# Nanobody substitutions against a Pontibacter KTSC domain-containing protein

The target was a KTSC domain-containing protein from Pontibacter, possibly a single domain of it.

Target sequence: MNLNQFNRQPLEQRTDLILRHGTYLAVRYRSQYVIRLYHFNSFFAEVWFEPRRDRFVLARSLCNHTGLHPYLDQVNISDILQQ

Starting nanobody (VHH), 122 residues: QWQLVESGGGLVQAGGSLRLSCTASGFTVSNNDMGWYRQTAGNEREWVAFIAPNGTTGYADSVKGRFTISRDNAKNTVYLQMNSLKPEDTAVYYCATMAVDYRRRARLKYYWGQGTPVTVSS

Computed backbone of the complex, before any changes:
Amino acid sequence: MNLNQFNRQPLEQRTDLILRHGTYLAVRYRSQYVIRLYHFNSFFAEVWFEPRRDRFVLARSLCNHTGLHPYLDQVNISDILQQ
Amino acid sequence: QWQLVESGGGLVQAGGSLRLSCTASGFTVSNNDMGWYRQTAGNEREWVAFIAPNGTTGYADSVKGRFTISRDNAKNTVYLQMNSLKPEDTAVYYCATMAVDYRRRARLKYYWGQGTPVTVSS
């Protein structure tokens, strides 16, 4: 599944694809959200989870490496891209 | 069953130190994101610290430089070392982990301990 096919899926399907098939890389916290970074197929993706309401609110692909900046202390980008 | 048991809370004077422990059963702390949260009466639980499986740690701004999260994989235990305690650190402290639940739709599920109260007197 490429980036465009992924982006056309509804939120629930995108979340399920990432959680079942993605490689978990890192976590961050923002306000009331827990945000997990994954590598899925050929791209990076985030899932945003709201613990208070027990729900996913966002599952997004990261189109460029700017979105990886908050995770640089947890991941080696060069090692991930060589895989 | 996945269980988390906190211990080490108590009464301490401001400026003092306390170490909380969280012992896990049913899963391995080194394979899961582990976190500490705290809650005061009438408020929502506030994230305090996390330790990721790869050993990366993070802290809420209010505790940076004073609190340290760590783990002992042989004892399957996570610790929160709290130094330079302030009255505003008074709360019930909870250990927590997240797991993906695959039984239906894949989703994150939190597992919580019962909490250990910490009181910091001025």

The site spanned target strands carrying Y24 to Y29, V34, R36, F49 and D54 to F56, along with helical residues including L19, R20, P51, R52 and Q74. Numbering is sequential along each chain and follows no antibody scheme. All structures and changes in binding were predicted, and none was measured.

The starting nanobody, which had no reliable pose on the target, was the first parent sequence. Only a design that improved on the parent sequence replaced it.

## Design 1: D to G at position 33, Y to D at position 110

These substitutions in CDR1 and CDR3 were expected to give a weaker binder. They removed one carboxylate and put another in place of an aromatic ring. Neither version had a dependable pose, so contacts could not explain the result.

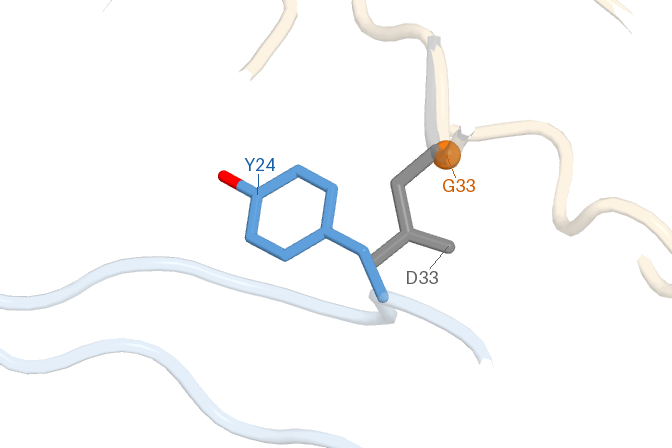
D to G at position 33 near target Y24, with the old binder laid onto the new pose (old side chain gray, new orange, target residues blue). Throughout, dashed lines are the polar contacts of just the one model drawn; the text goes by what most predictions agree on, which may be fewer bonds.

## Design 2: P to F at position 53

With this CDR2 substitution, the nanobody was expected to be a stronger binder, and it became the parent sequence. A defined pose emerged, with binder F53 resting against target Y24 and L25. The phenyl ring probably covered this aromatic and aliphatic patch better than proline could.

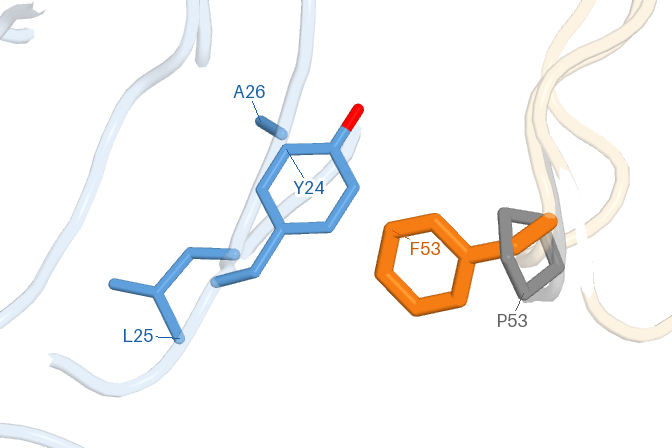
P to F at position 53, with target Y24, L25 and A26.

## Design 3: M to Y at position 98

This CDR3 variant was expected to be a much weaker binder. Binder M98 had lain against target V34 and R36, and with tyrosine the pose became uncertain. A rigid ring may not have fitted where flexible methionine did.

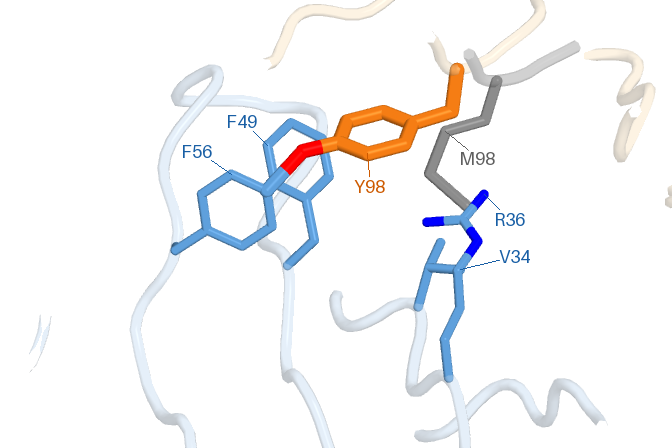
M to Y at position 98, with target V34, R36, F49 and F56.

## Design 4: Y to P at position 102, L to F at position 108

A much weaker binder was expected from this CDR3 pair. Binder Y102 had touched target R20 and hydrogen-bonded to it through the binder backbone, while L108 had met target L19, R36, F49 and F56. No reliable pose remained. Proline may have distorted the loop, but its effect was not isolated.

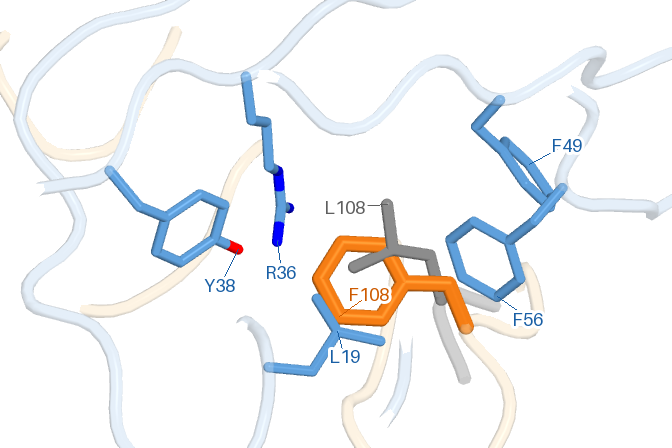
L to F at position 108, with target L19, R36, Y38, F49 and F56.

## Design 5: R to W at position 107

Tryptophan at this CDR3 position was expected to make a weaker binder. Binder R107 had leaned on target F56, whereas the variant could not be placed with confidence. Either the added bulk or the lost charge could have been responsible.

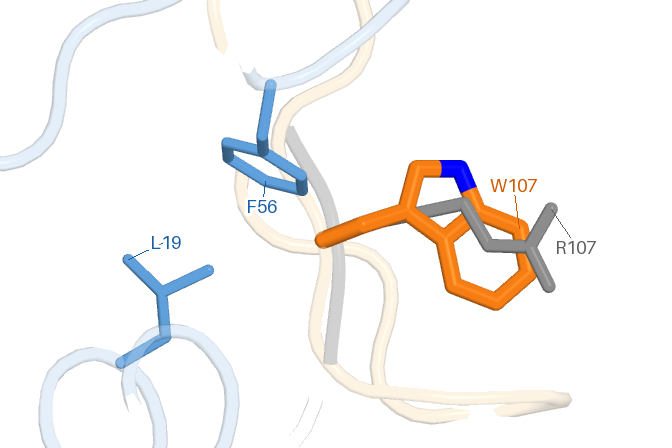
R to W at position 107, with target L19 and F56.

## Design 6: T to G at position 56, L to F at position 108

This design was expected to be a stronger binder, and both substitutions were carried forward. In CDR2, T56 had touched target Q74, while glycine made no lasting contact. Binder F108 kept leucine's target neighbors: L19, R36, F49 and F56. A freer CDR2 or aromatic packing might have helped, but the contacts did not distinguish the two.

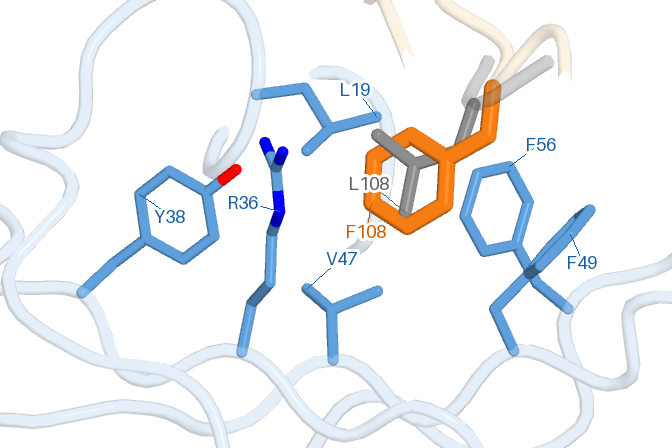
L to F at position 108, with target L19, R36, Y38, V47, F49 and F56.

## Design 7: D to Q at position 33, N to G at position 54

Together these were expected to produce a much weaker binder. Binder D33 had formed a salt bridge with target R36, and had both packed against and hydrogen-bonded to Y24. Binder N54 had hydrogen-bonded to target Q74 and the L25 backbone. The variant lacked a clear pose, plausibly because both polar anchors were disturbed.

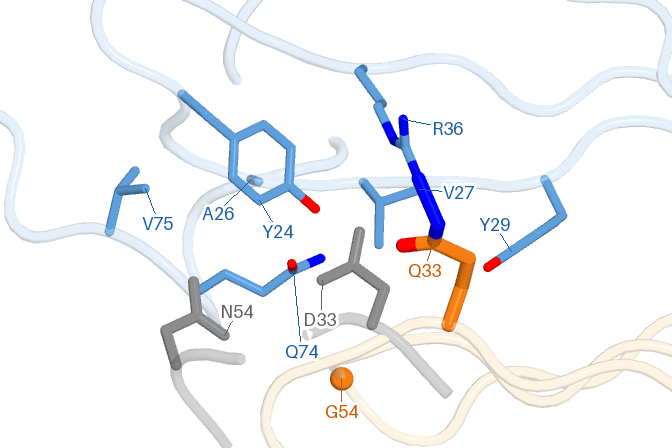
D to Q at position 33 and N to G at position 54, with target residues including Y24, R36 and Q74.

## Design 8: M to Y at position 98, R to H at position 105

The expectation for this pair was a much weaker binder. In the parent sequence, M98 had contacted target F49, and R105 had lain along target E12 and D16 while hydrogen-bonding to Q13. No trustworthy pose survived. Histidine may have suited that acidic patch less well, though design 3 suggested that tyrosine alone could account for the loss.

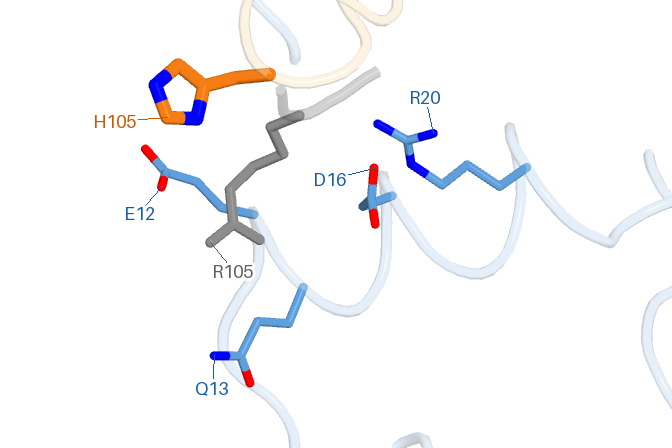
R to H at position 105, with target E12, Q13, D16 and R20.

## Design 9: F to H at position 50, N to L at position 54

These CDR2 substitutions were expected to yield a weaker binder. Binder H50 retained phenylalanine's contacts with target V27 and Y29, but L54 only grazed target L25 and Q74. The loss of asparagine's hydrogen bonds seemed the likelier cause.

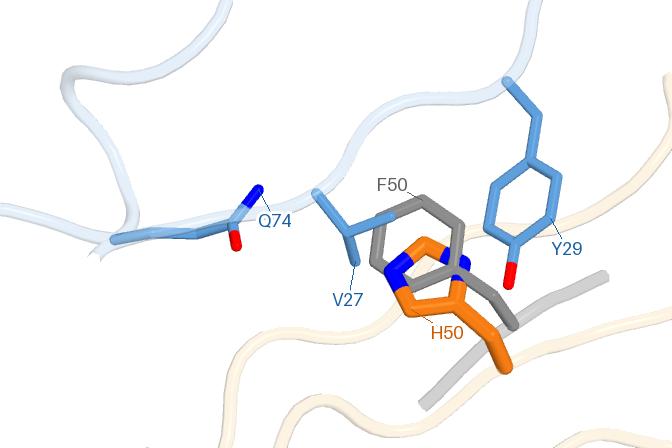
F to H at position 50, with target V27, Y29 and Q74.

## Design 10: M to Y at position 98

Made alone in the parent sequence from design 6, this substitution was again expected to give a much weaker binder. Methionine's contact with target F49 gave way to an unresolved pose, supporting the inference that tyrosine fitted poorly here.

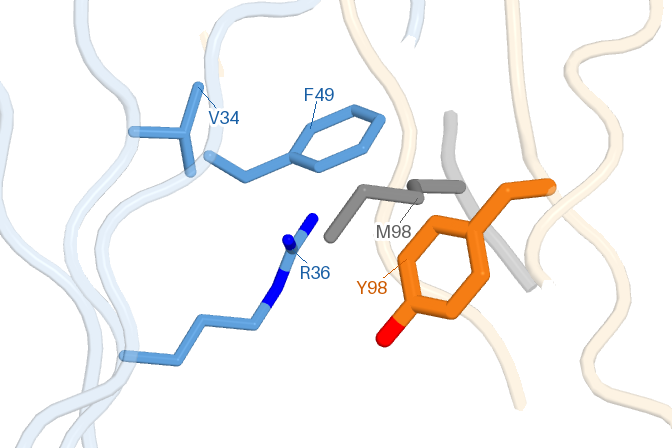
M to Y at position 98, with target V34, R36 and F49.

## Design 11: N to L at position 54

On its own, this substitution was expected to make a much weaker binder. Leucine's side chain could not reproduce the hydrogen bonds to target Q74 and the L25 backbone, and the pose was no longer dependable. The milder loss in design 9 hinted that binder H50 had partly compensated, although its contacts did not show how.

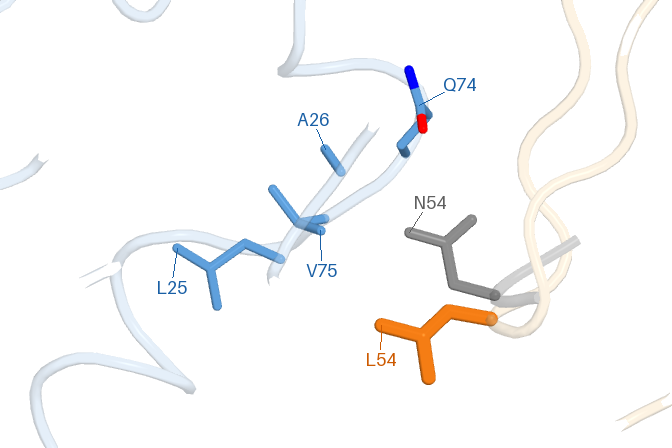
N to L at position 54, with target L25, A26, Q74 and V75.

## Design 12: R to G at position 103, F to L at position 108

This design was expected to be a much stronger binder and became the parent sequence. Neither residue at binder position 103 touched the target consistently. The restored L108 kept target F49 and F56 as neighbors but exchanged L19 and R36 for V34.

Elsewhere in CDR3, Y102 gained packing against target L19, and A106 against target F56. The backbones of binder Y102 and R104 lost their hydrogen bonds to target R20, while binder R105 left target D16 and approached the like-charged R55. Glycine may have let the loop settle onto the hydrophobic surface, but neither substitution was tested alone.

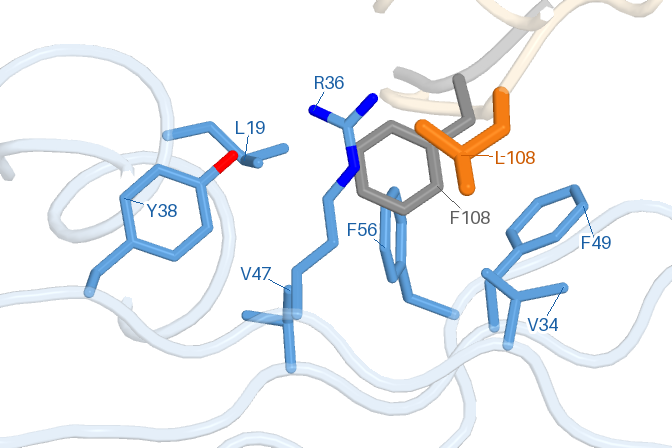
F to L at position 108, with target residues including V34, F49 and F56.

## Design 13: D to N at position 33

A much weaker binder was expected from this CDR1 substitution. Binder D33 had engaged target Y24 and R36, and the variant had no convincing pose. Asparagine preserved the size and some hydrogen-bonding ability but not the charge, which pointed to the salt bridge with R36 as the important feature.

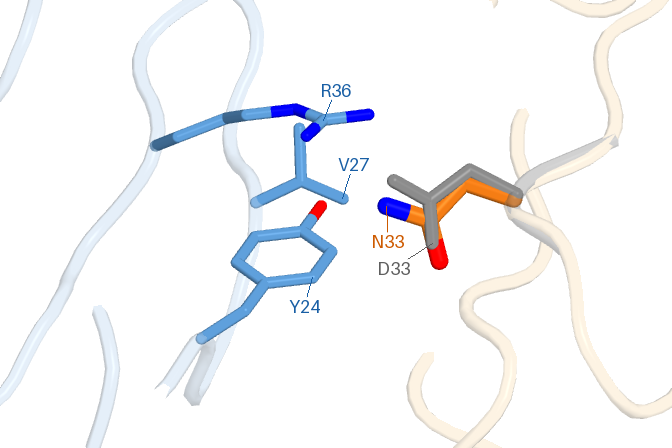
D to N at position 33, with target Y24, V27 and R36 and the variant laid onto the earlier design's pose.

## Design 14: Y to Q at position 102

The glutamine variant was expected to be a much weaker binder. Binder Y102 had packed against target L19 and R20 and hydrogen-bonded to the L19 backbone, whereas Q102 scarcely reached either residue. Binder A106 and R107 also lost packing against target F56 and F49, respectively. New backbone hydrogen bonds from binder G103 and R104 to target R20 apparently could not make up for the ring.

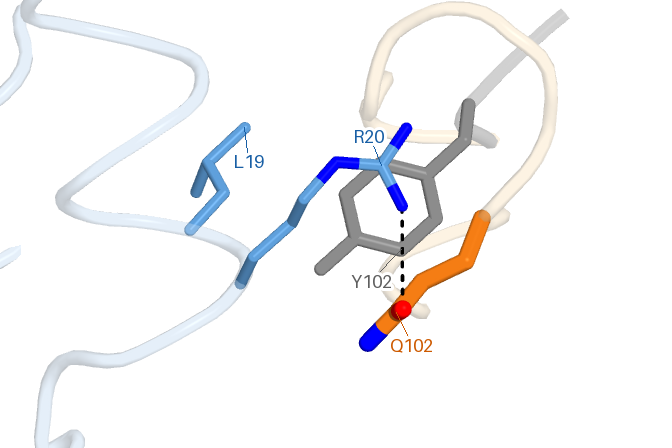
Y to Q at position 102, with target L19 and R20.

## Design 15: L to W at position 108

Tryptophan here was expected to give a much weaker binder. Like phenylalanine earlier, it contacted target L19, R36, F49 and F56 but not V34. Binder M98 lost its packing against target V34, as did Y102 against target L19. The large ring probably displaced CDR3, although the smaller phenylalanine had been accommodated in design 6.

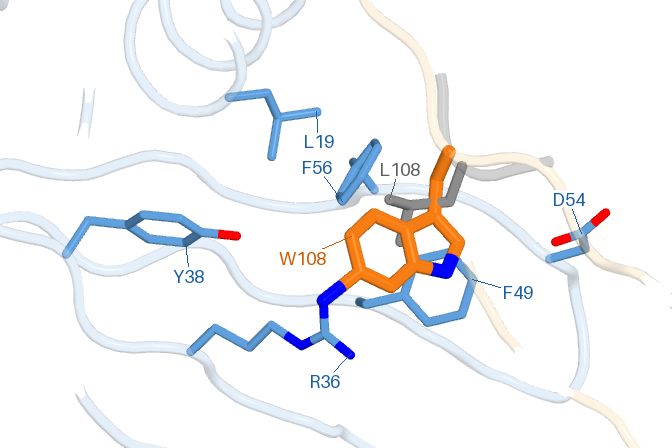
L to W at position 108, with target residues including L19, R36, F49 and F56 and the old binder laid onto the new pose.

## Design 16: F to V at position 53

This variant was expected to be a much weaker binder. Binder F53 had covered target Y24 and L25, but valine held no stable contact, presumably being too short. CDR3 also lost packing from Y102 and A106, and gains such as binder F50 meeting target Q74 did not appear to compensate.

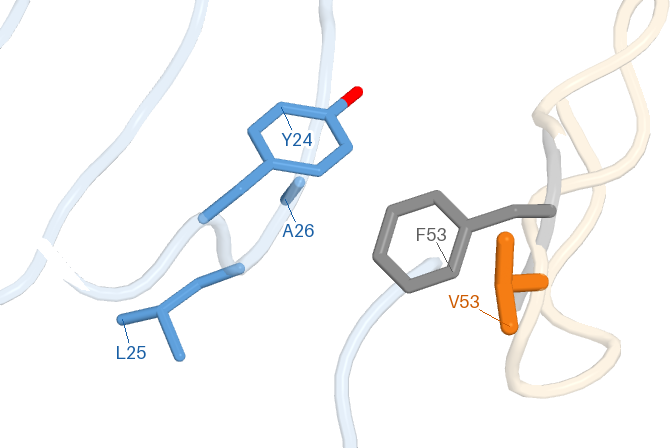
F to V at position 53, with target Y24, L25 and A26.

## The resulting sequence

Design 12 was the best overall and was expected to be a much stronger binder than the start, with a confidently predicted interface. It carried P to F at position 53, T to G at position 56 and R to G at position 103. Position 108 had returned to leucine.

Final sequence: QWQLVESGGGLVQAGGSLRLSCTASGFTVSNNDMGWYRQTAGNEREWVAFIAFNGGTGYADSVKGRFTISRDNAKNTVYLQMNSLKPEDTAVYYCATMAVDYGRRARLKYYWGQGTPVTVSS

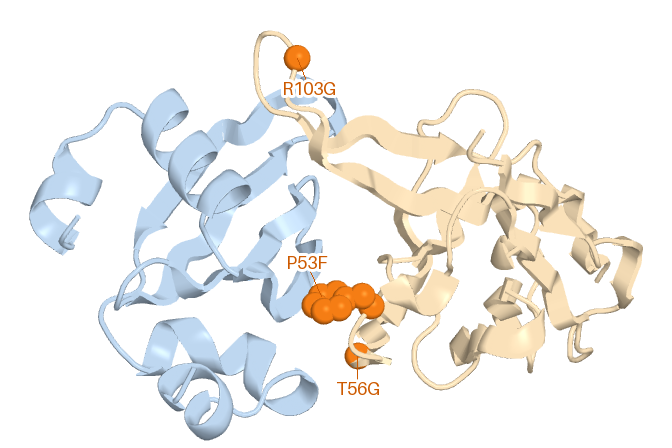
The final complex, with the target pale blue, the binder pale orange and side chains differing from the start as orange spheres.

## What this target wants from a binder

The predictions favored two polar anchors: a carboxylate at binder position 33 for target R36 and Y24, and asparagine at 54 for target Q74 and the L25 backbone. They also favored an aromatic ring at 53 over target Y24 and L25, and tyrosine at 102 against target L19 and R20.

Around target V34, F49 and F56, the preferred binder residues were the nonaromatic, hydrophobic M98 and L108. Glycines at 56 and 103 made no steady contact in the best design, and their individual value remained untested. Binder W47 and F50 covered target Y29, while binder E44 and R107 formed salt bridges with target R52 and D54, respectively.

The predictions argued against neutralizing position 33, placing leucine at 54, removing the rings at 53 or 102, and introducing tyrosine at 98 or tryptophan at 107 or 108. They also disfavored designs that traded CDR3's hydrophobic packing for backbone hydrogen bonds to target R20.